# Fitting a Minibinder to a Carboxymuconolactone Decarboxylase-like Protein

How do you grip a surface where greasy side chains lie among lysines, serines and acids? Covering hydrocarbon pays, but taking water away from a polar group costs something unless a new partner replaces it. That was the problem at this mostly helical site on a carboxymuconolactone decarboxylase-like domain-containing protein from Bacteroidota.

Here is the target: MQKRLNIKQAAPDALKAMIGLESYLSKISISKTAKELIKIRASQINGCAYCINIHTQDAVKNGESNQRIFLLSAWREAGDIFTEEEKVVLAVTEEITLIHENGLTDETYTKALQYFSESQIADIITAIITINLWNRVVLSTHLRIGESLA

And here is the starting 88-residue minibinder: RGILADYAENLKDVADDGQMRLIEQVAALIKMDLENGNLKSEVSDEEFFEFLQGLVDRLQEALAAGDDEAARALAREIASAIEEQLRQ

The two are predicted to dock like this:
């Protein structure tokens, strides 16, 4: 895999702006468990090994089970391992990550309103966009597992 | 709003949330700006910059040691020091 630019060196102001999004997301009412599920699932869909590696480790450190992580790529078939609220978060995550397919569908948006306020849905959308941003930065710069973004 | 104010807010937020990798990223950015002289337009106090550099070095040492509690405490101390400096 060809060595490419480091974002901190090439565009430190862009990195600062991205960290501003993370600062916002650190204060939202969406649970830490849900935020980690978003990050892992989006990273799986985008094939970002670096992001999968760090976020699965973070999730386990925060108390997530290995079995839930193993089943995450097949969450629709995992029964009650994921709650109904988590399944909605995962559906929104997949549809926004695969934005080119059908976007966020009315069916999924309506289900999200059953569990979340509009403010919370906006925060979920923002969280999904932000991990997709990181996935794209990491993949486009060929950042390898074990390397530092900073 | 200036670079230092952003650093203080970002560092406090990510430290309170326990985001160790984000603390590391902010620390590295502050160190880069100190080394490059990029903060001189906001603050002209060289004693403050030496103090800030010392805190950032200690934060990076705590992160390298895996001492999350010390790293979070140092991150908050850095944020507070910046906030105090900007009030002057």
């Amino acid at each position: 895999m060809q060595k490419r630019l480091n974002i901190k060196q090439a565009a430190p102001d862009a990195l600062k702006a991205m960290i501003g999004l993370e600062s916002y997301l650190s204060k939202i009412s969406i649970s830490k468990t849900a935020k980690e599920l978003i990050k892992i699932r989006a990273s799986q869909i985008n094939g970002c090994a670096y992001c999968i590696n760090i976020h699965t480790q973070d999730a386990v450190k925060n108390g997530e089970s290995n079995q839930r992580i193993f089943l995450l790529s097949a969450w629709r078939e995992a029964g009650d391992i994921f709650t109904e609220e988590e399944k909605v978060v995962l559906a929104v995550t997949e549809e926004i990550t695969l934005i080119h397919e059908n976007g966020l569908t009315d069916e999924t948006y309506t289900k999200a309103l059953q569990y979340f306020s509009e403010s919370q849905i906006a925060d979920i959308i923002t969280a999904i966009i932000t991990i997709n941003l990181w996935n794209r930065v990491v993949l486009s710069t060929h950042l390898r597992i074990g390397e530092s973004l900073a | 709003r200036g670079i230092l104010a952003d650093y203080a807010e970002n560092l406090k937020d990510v430290a309170d949330d326990g985001q160790m990798r984000l603390i590391e990223q902010v620390a590295a950015l502050i160190k880069m700006d100190l080394e490059n002289g990029n903060l001189k337009s906001e603050v002209s106090d060289e004693e403050f910059f030496e103090f800030l550099q010392g805190l950032v070095d200690r934060l990076q040492e705590a992160l390298a040691a895996g001492d999350d509690e010390a790293a979070r405490a140092l991150a908050r101390e850095i944020a507070s020091a910046i906030e105090e400096q900007l009030r002057q």

Every structure and every effect on binding here was a computed estimate, and nothing was measured. Each variant carried one mutation in the binder and was compared with the working design, the best one up to that point.

## The second helix

In the L29F variant, the predicted bond with the target was weaker than in the starting design. Leucine had rested on the target's L15 and K16, and phenylalanine also reached K8 and P12. But the binder's N10 lost the target's S23, and its M32 lost K8, so the ring may have nudged the binder out of position.

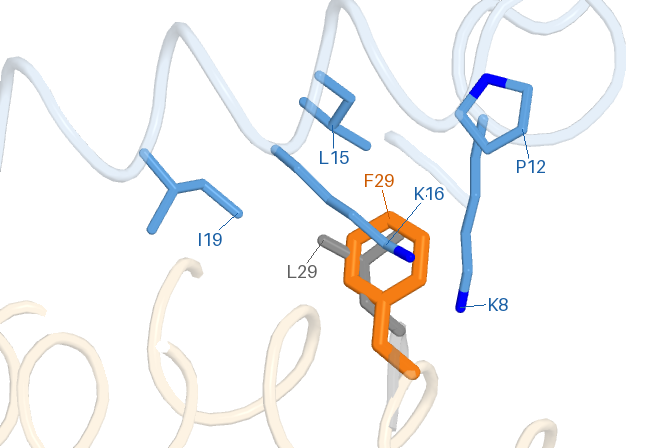
L29F beside target K8, P12, L15 and K16, with the old side chain gray, the new one orange and the target's residues blue. The close-ups each come from a single predicted structure, whose polar contacts are dashed; a bond that most other predictions lack is treated as absent in the text.

For predicted binding, Q25I was beneficial. Glutamine had lain against the target's loop residues L149 and A150. Isoleucine kept L149 and added L15 and I19, while the binder's E24 and A28 picked up A150. A hydrocarbon side chain presumably suited those greasy neighbors better than an amide. This variant became the working design.

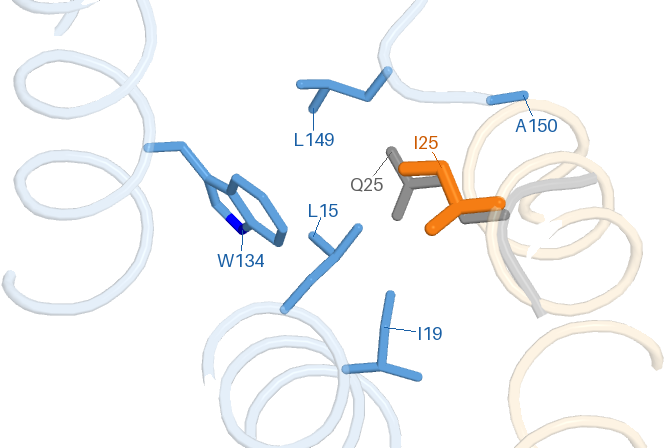
Q25I with target L15, I19, L149 and A150.

M32Q had no clear effect in the model. Methionine had packed against the target's K8 and P12, whereas glutamine hydrogen-bonded to K8 and Q9. Polar bonds apparently compensated for the lost packing, and methionine stayed.

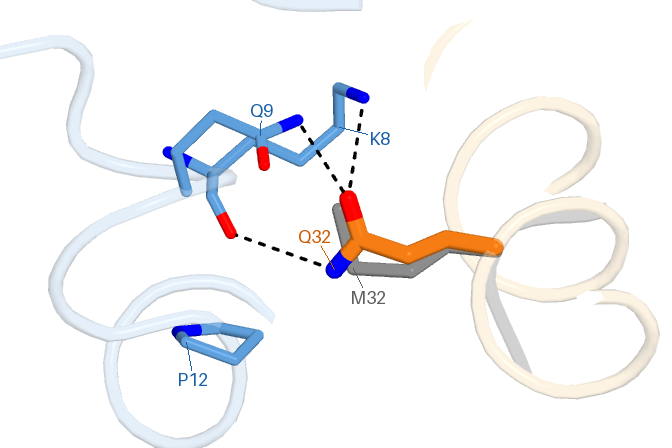
M32Q with target K8, Q9 and P12.

## The first helix and its neighbors

The G18Q variant was predicted to bind about as well as the working design. This loop glycine had no steady partner, and glutamine only grazed the target's K32, so it was not adopted.

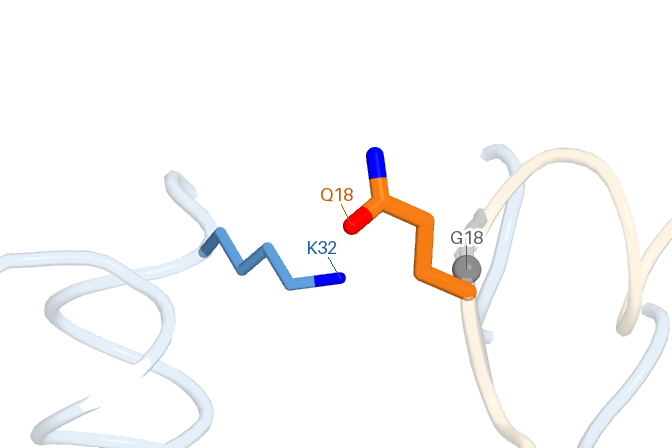
G18Q with target K32.

With D13T, the computed verdict on binding worsened. Aspartate had made a hydrogen bond to the target's S23 and a salt bridge to K27. Threonine still touched both but made neither bond, which suggested that the carboxylate mattered.

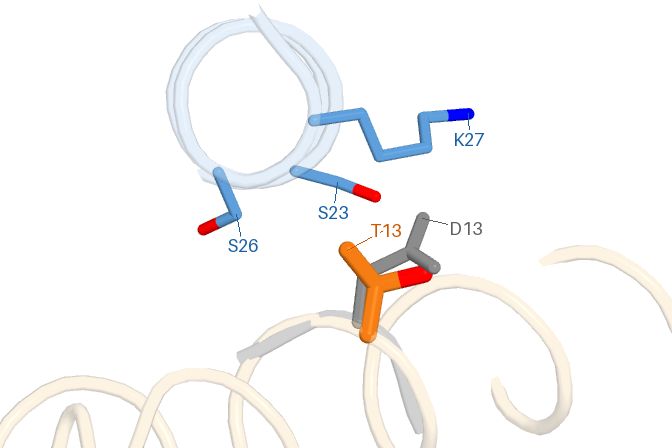
D13T with target S23, S26 and K27.

In the D13E variant, the modelled association was also weaker. Glutamate kept both bonds and showed a backbone hydrogen bond to the target's S26, though it no longer packed against S23. The contacts did not really explain the loss. Perhaps the position needed aspartate's short reach as well as its charge, and aspartate remained.

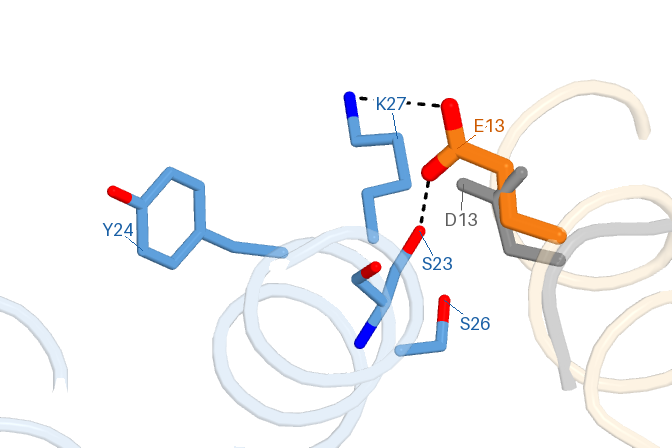
D13E with target S23, S26 and K27.

## The face around the target's L15 and I19

L29V was harmful to predicted binding. In the working design, leucine touched the target's P12, L15 and K16, but valine reached only K16. It was probably too short to cover the patch.

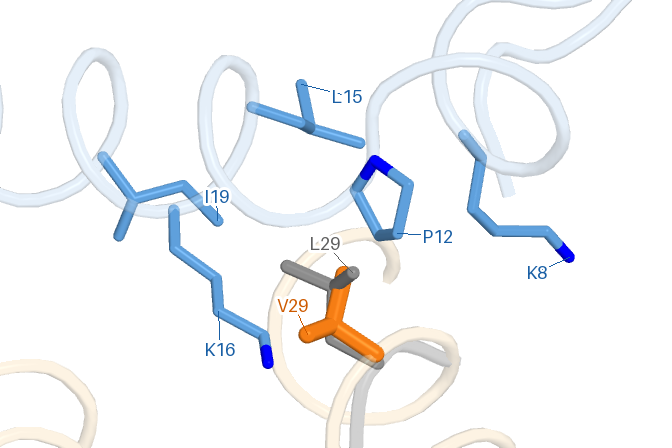
L29V with target P12, L15 and K16.

V14F came out as favorable in the calculation. Valine had made no lasting contact, while phenylalanine spread across the target's I19, E22 and S23. The binder's N10 lost its hydrogen bond to S23, but the newly covered surface apparently outweighed that. The working design now carried both Q25I and V14F.

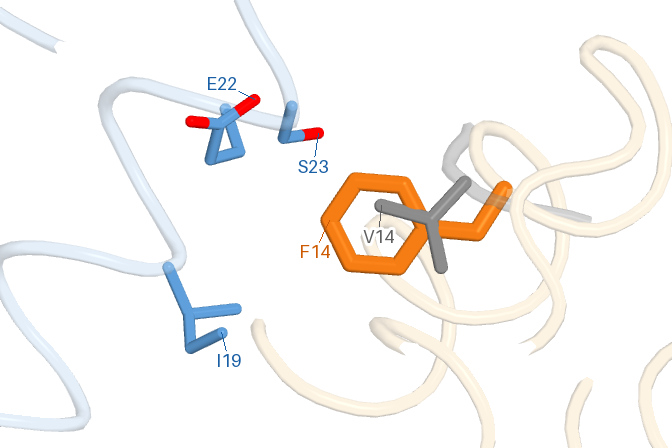
V14F with target I19, E22 and S23.

Against this updated design, L29V was again probably the weaker binder. Valine kept leucine's contacts with the target's K8 and K16 but missed L15, and the return of the hydrogen bond from binder N10 to target S23 did not rescue it. In both backgrounds, the shorter side chain had given up L15.

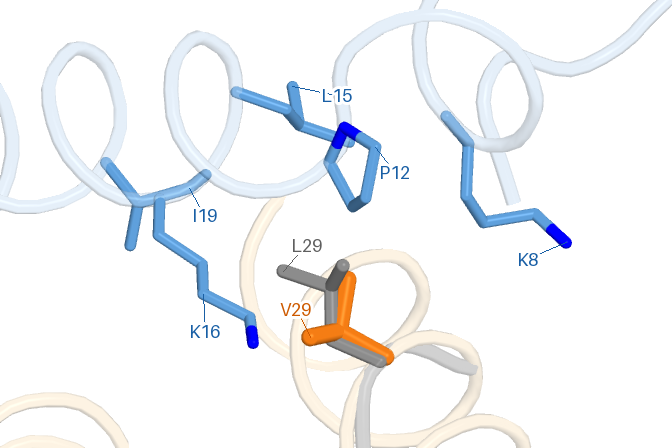
L29V with target K8, L15 and K16.

With L22Y, predicted binding held steady. Leucine had leaned on the target's E22, and tyrosine added a hydrogen bond to it and a contact with I19. Why these brought no gain was unclear, though an exposed acid is already well served by water. Leucine stayed.

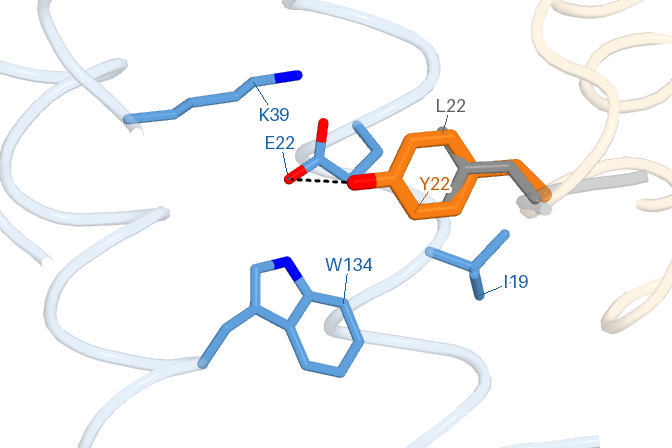
L22Y with target I19 and E22.

## Along the first helix

In the D17S variant, the computed grip on the target was about as strong as before. Serine lost aspartate's packing against the target's S26 but kept the backbone hydrogen bond to K32, which needed no particular side chain.

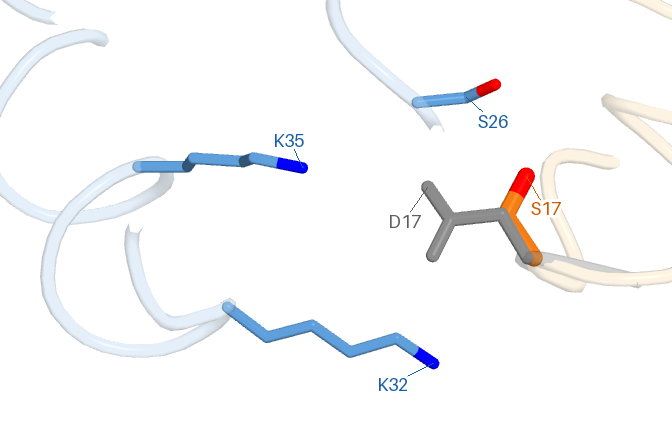
D17S with target S26 and K32.

I3L was inconsequential for modelled binding. Isoleucine had just brushed the target's K16, and leucine settled against it more fully, evidently too small a change to matter.

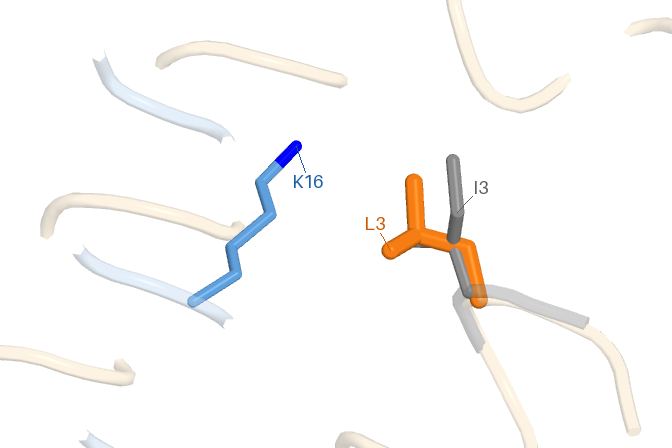
I3L with target K16.

E9D likewise had no clear predicted effect. Glutamate had formed a salt bridge with the target's K27, and the shorter aspartate lost it, only skimming S23. That bridge may have been dispensable because the binder's D13 paired with the same lysine. None of these three mutations was carried forward.

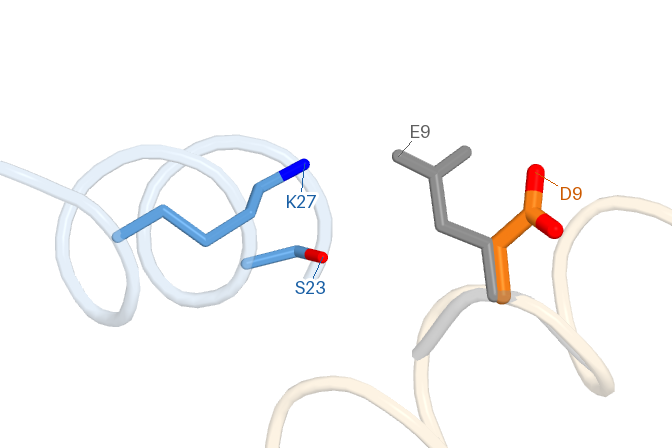
E9D with target S23 and K27.

## The second helix, from the target's loop to K16

Relative to the working design, I25E was expected to be the weaker binder. Glutamate touched the target's L149 and A150 and hydrogen-bonded to the backbone of A150, but abandoned isoleucine's contacts with L15 and I19. The polar bond seemed a poor exchange for that hydrophobic packing.

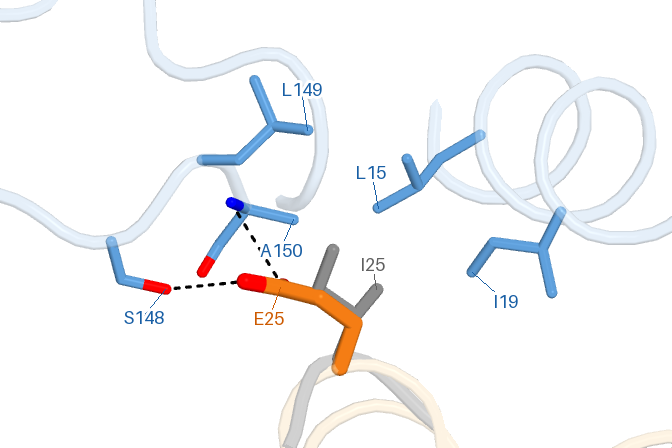
I25E with target L15, I19, L149 and A150.

For E24L, the computed binding verdict was unchanged. Glutamate and leucine both rested on the target's A150, so extra hydrocarbon found no new partner here. Glutamate was retained.

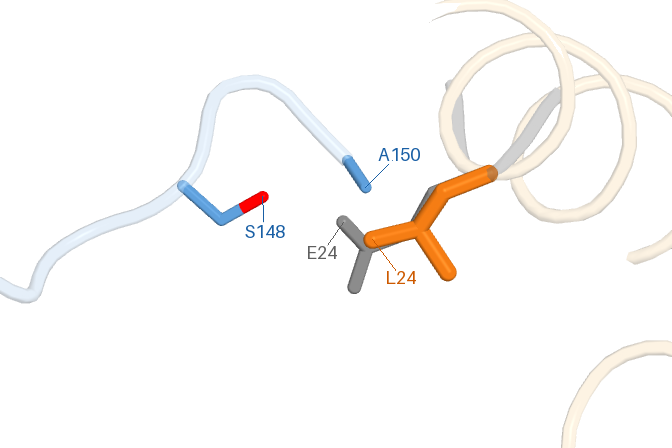
E24L with target S148 and A150.

In the L29K variant, the predicted bond with the target was far weaker. Leucine had packed against the target's K8, L15 and K16, whereas lysine made only glancing contact with P12 and K16. The binder's M32 lost Q9 and P12, and its D33 lost a salt bridge to K16, although its D6 gained one. A positive charge was probably unwelcome on a greasy patch flanked by lysines.

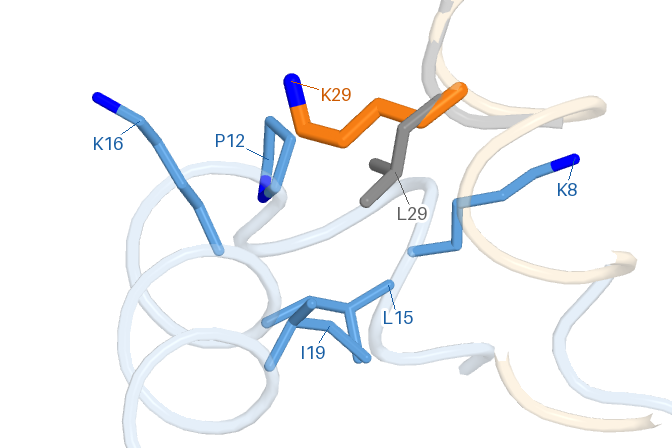
L29K with target K8, P12, L15 and K16.

I25N was detrimental to predicted binding. Asparagine touched only the target's A150, giving up L15, I19 and L149. Like glutamine and glutamate, it failed to engage the hydrophobic cluster that isoleucine had reached, so isoleucine stayed.

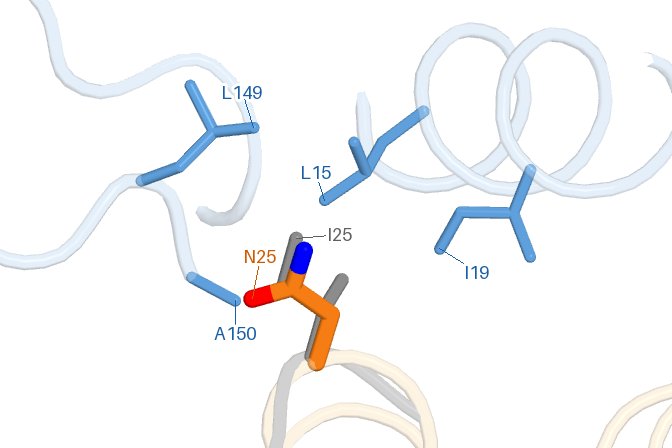
I25N with target L15, I19, L149 and A150.

## What this target wants

The best design overall carried Q25I and V14F, and was predicted to bind far better than the start, with a confidently modelled interface.

Its sequence was: RGILADYAENLKDFADDGQMRLIEIVAALIKMDLENGNLKSEVSDEEFFEFLQGLVDRLQEALAAGDDEAARALAREIASAIEEQLRQ

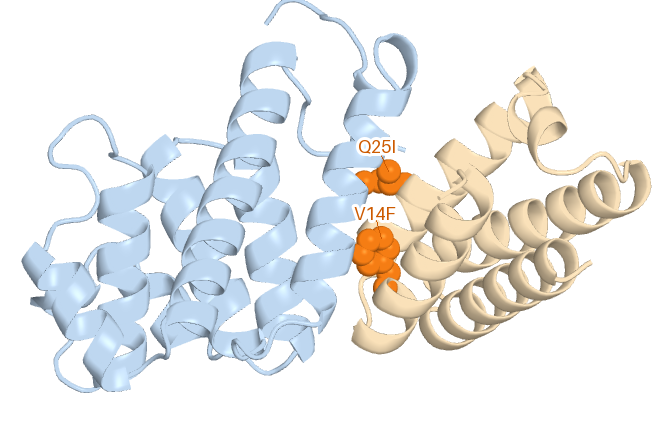
The whole final complex, with the target pale blue, the binder pale orange and the side chains changed by V14F and Q25I as orange spheres.

The predictions favored hydrophobic side chains of the right shape at three binder positions. Isoleucine at 25 joined the target's L15, I19 and L149. Phenylalanine at 14 covered the target's I19, E22 and S23. Leucine at 29 lay over the target's L15, between K8 and K16, and did better than smaller, bulkier or charged replacements.

Among the polar contacts, the predictions favored aspartate at binder position 13, facing the target's S23 and K27. Salt bridges from the binder's R21, D33 and D68 to the target's D58, K16 and K61, respectively, were also present, but those positions were never varied. Binder positions 3, 9, 17, 18, 22, 24 and 32 each tolerated the one substitution tried, without gaining from it.

The predictions argued against polar side chains at 25, against either lengthening or neutralizing the acid at 13, and most strongly against lysine at 29. Extra hydrogen bonds did not by themselves improve modelled binding. Both gains came from fitting a hydrophobic side chain against the surface around the target's I19.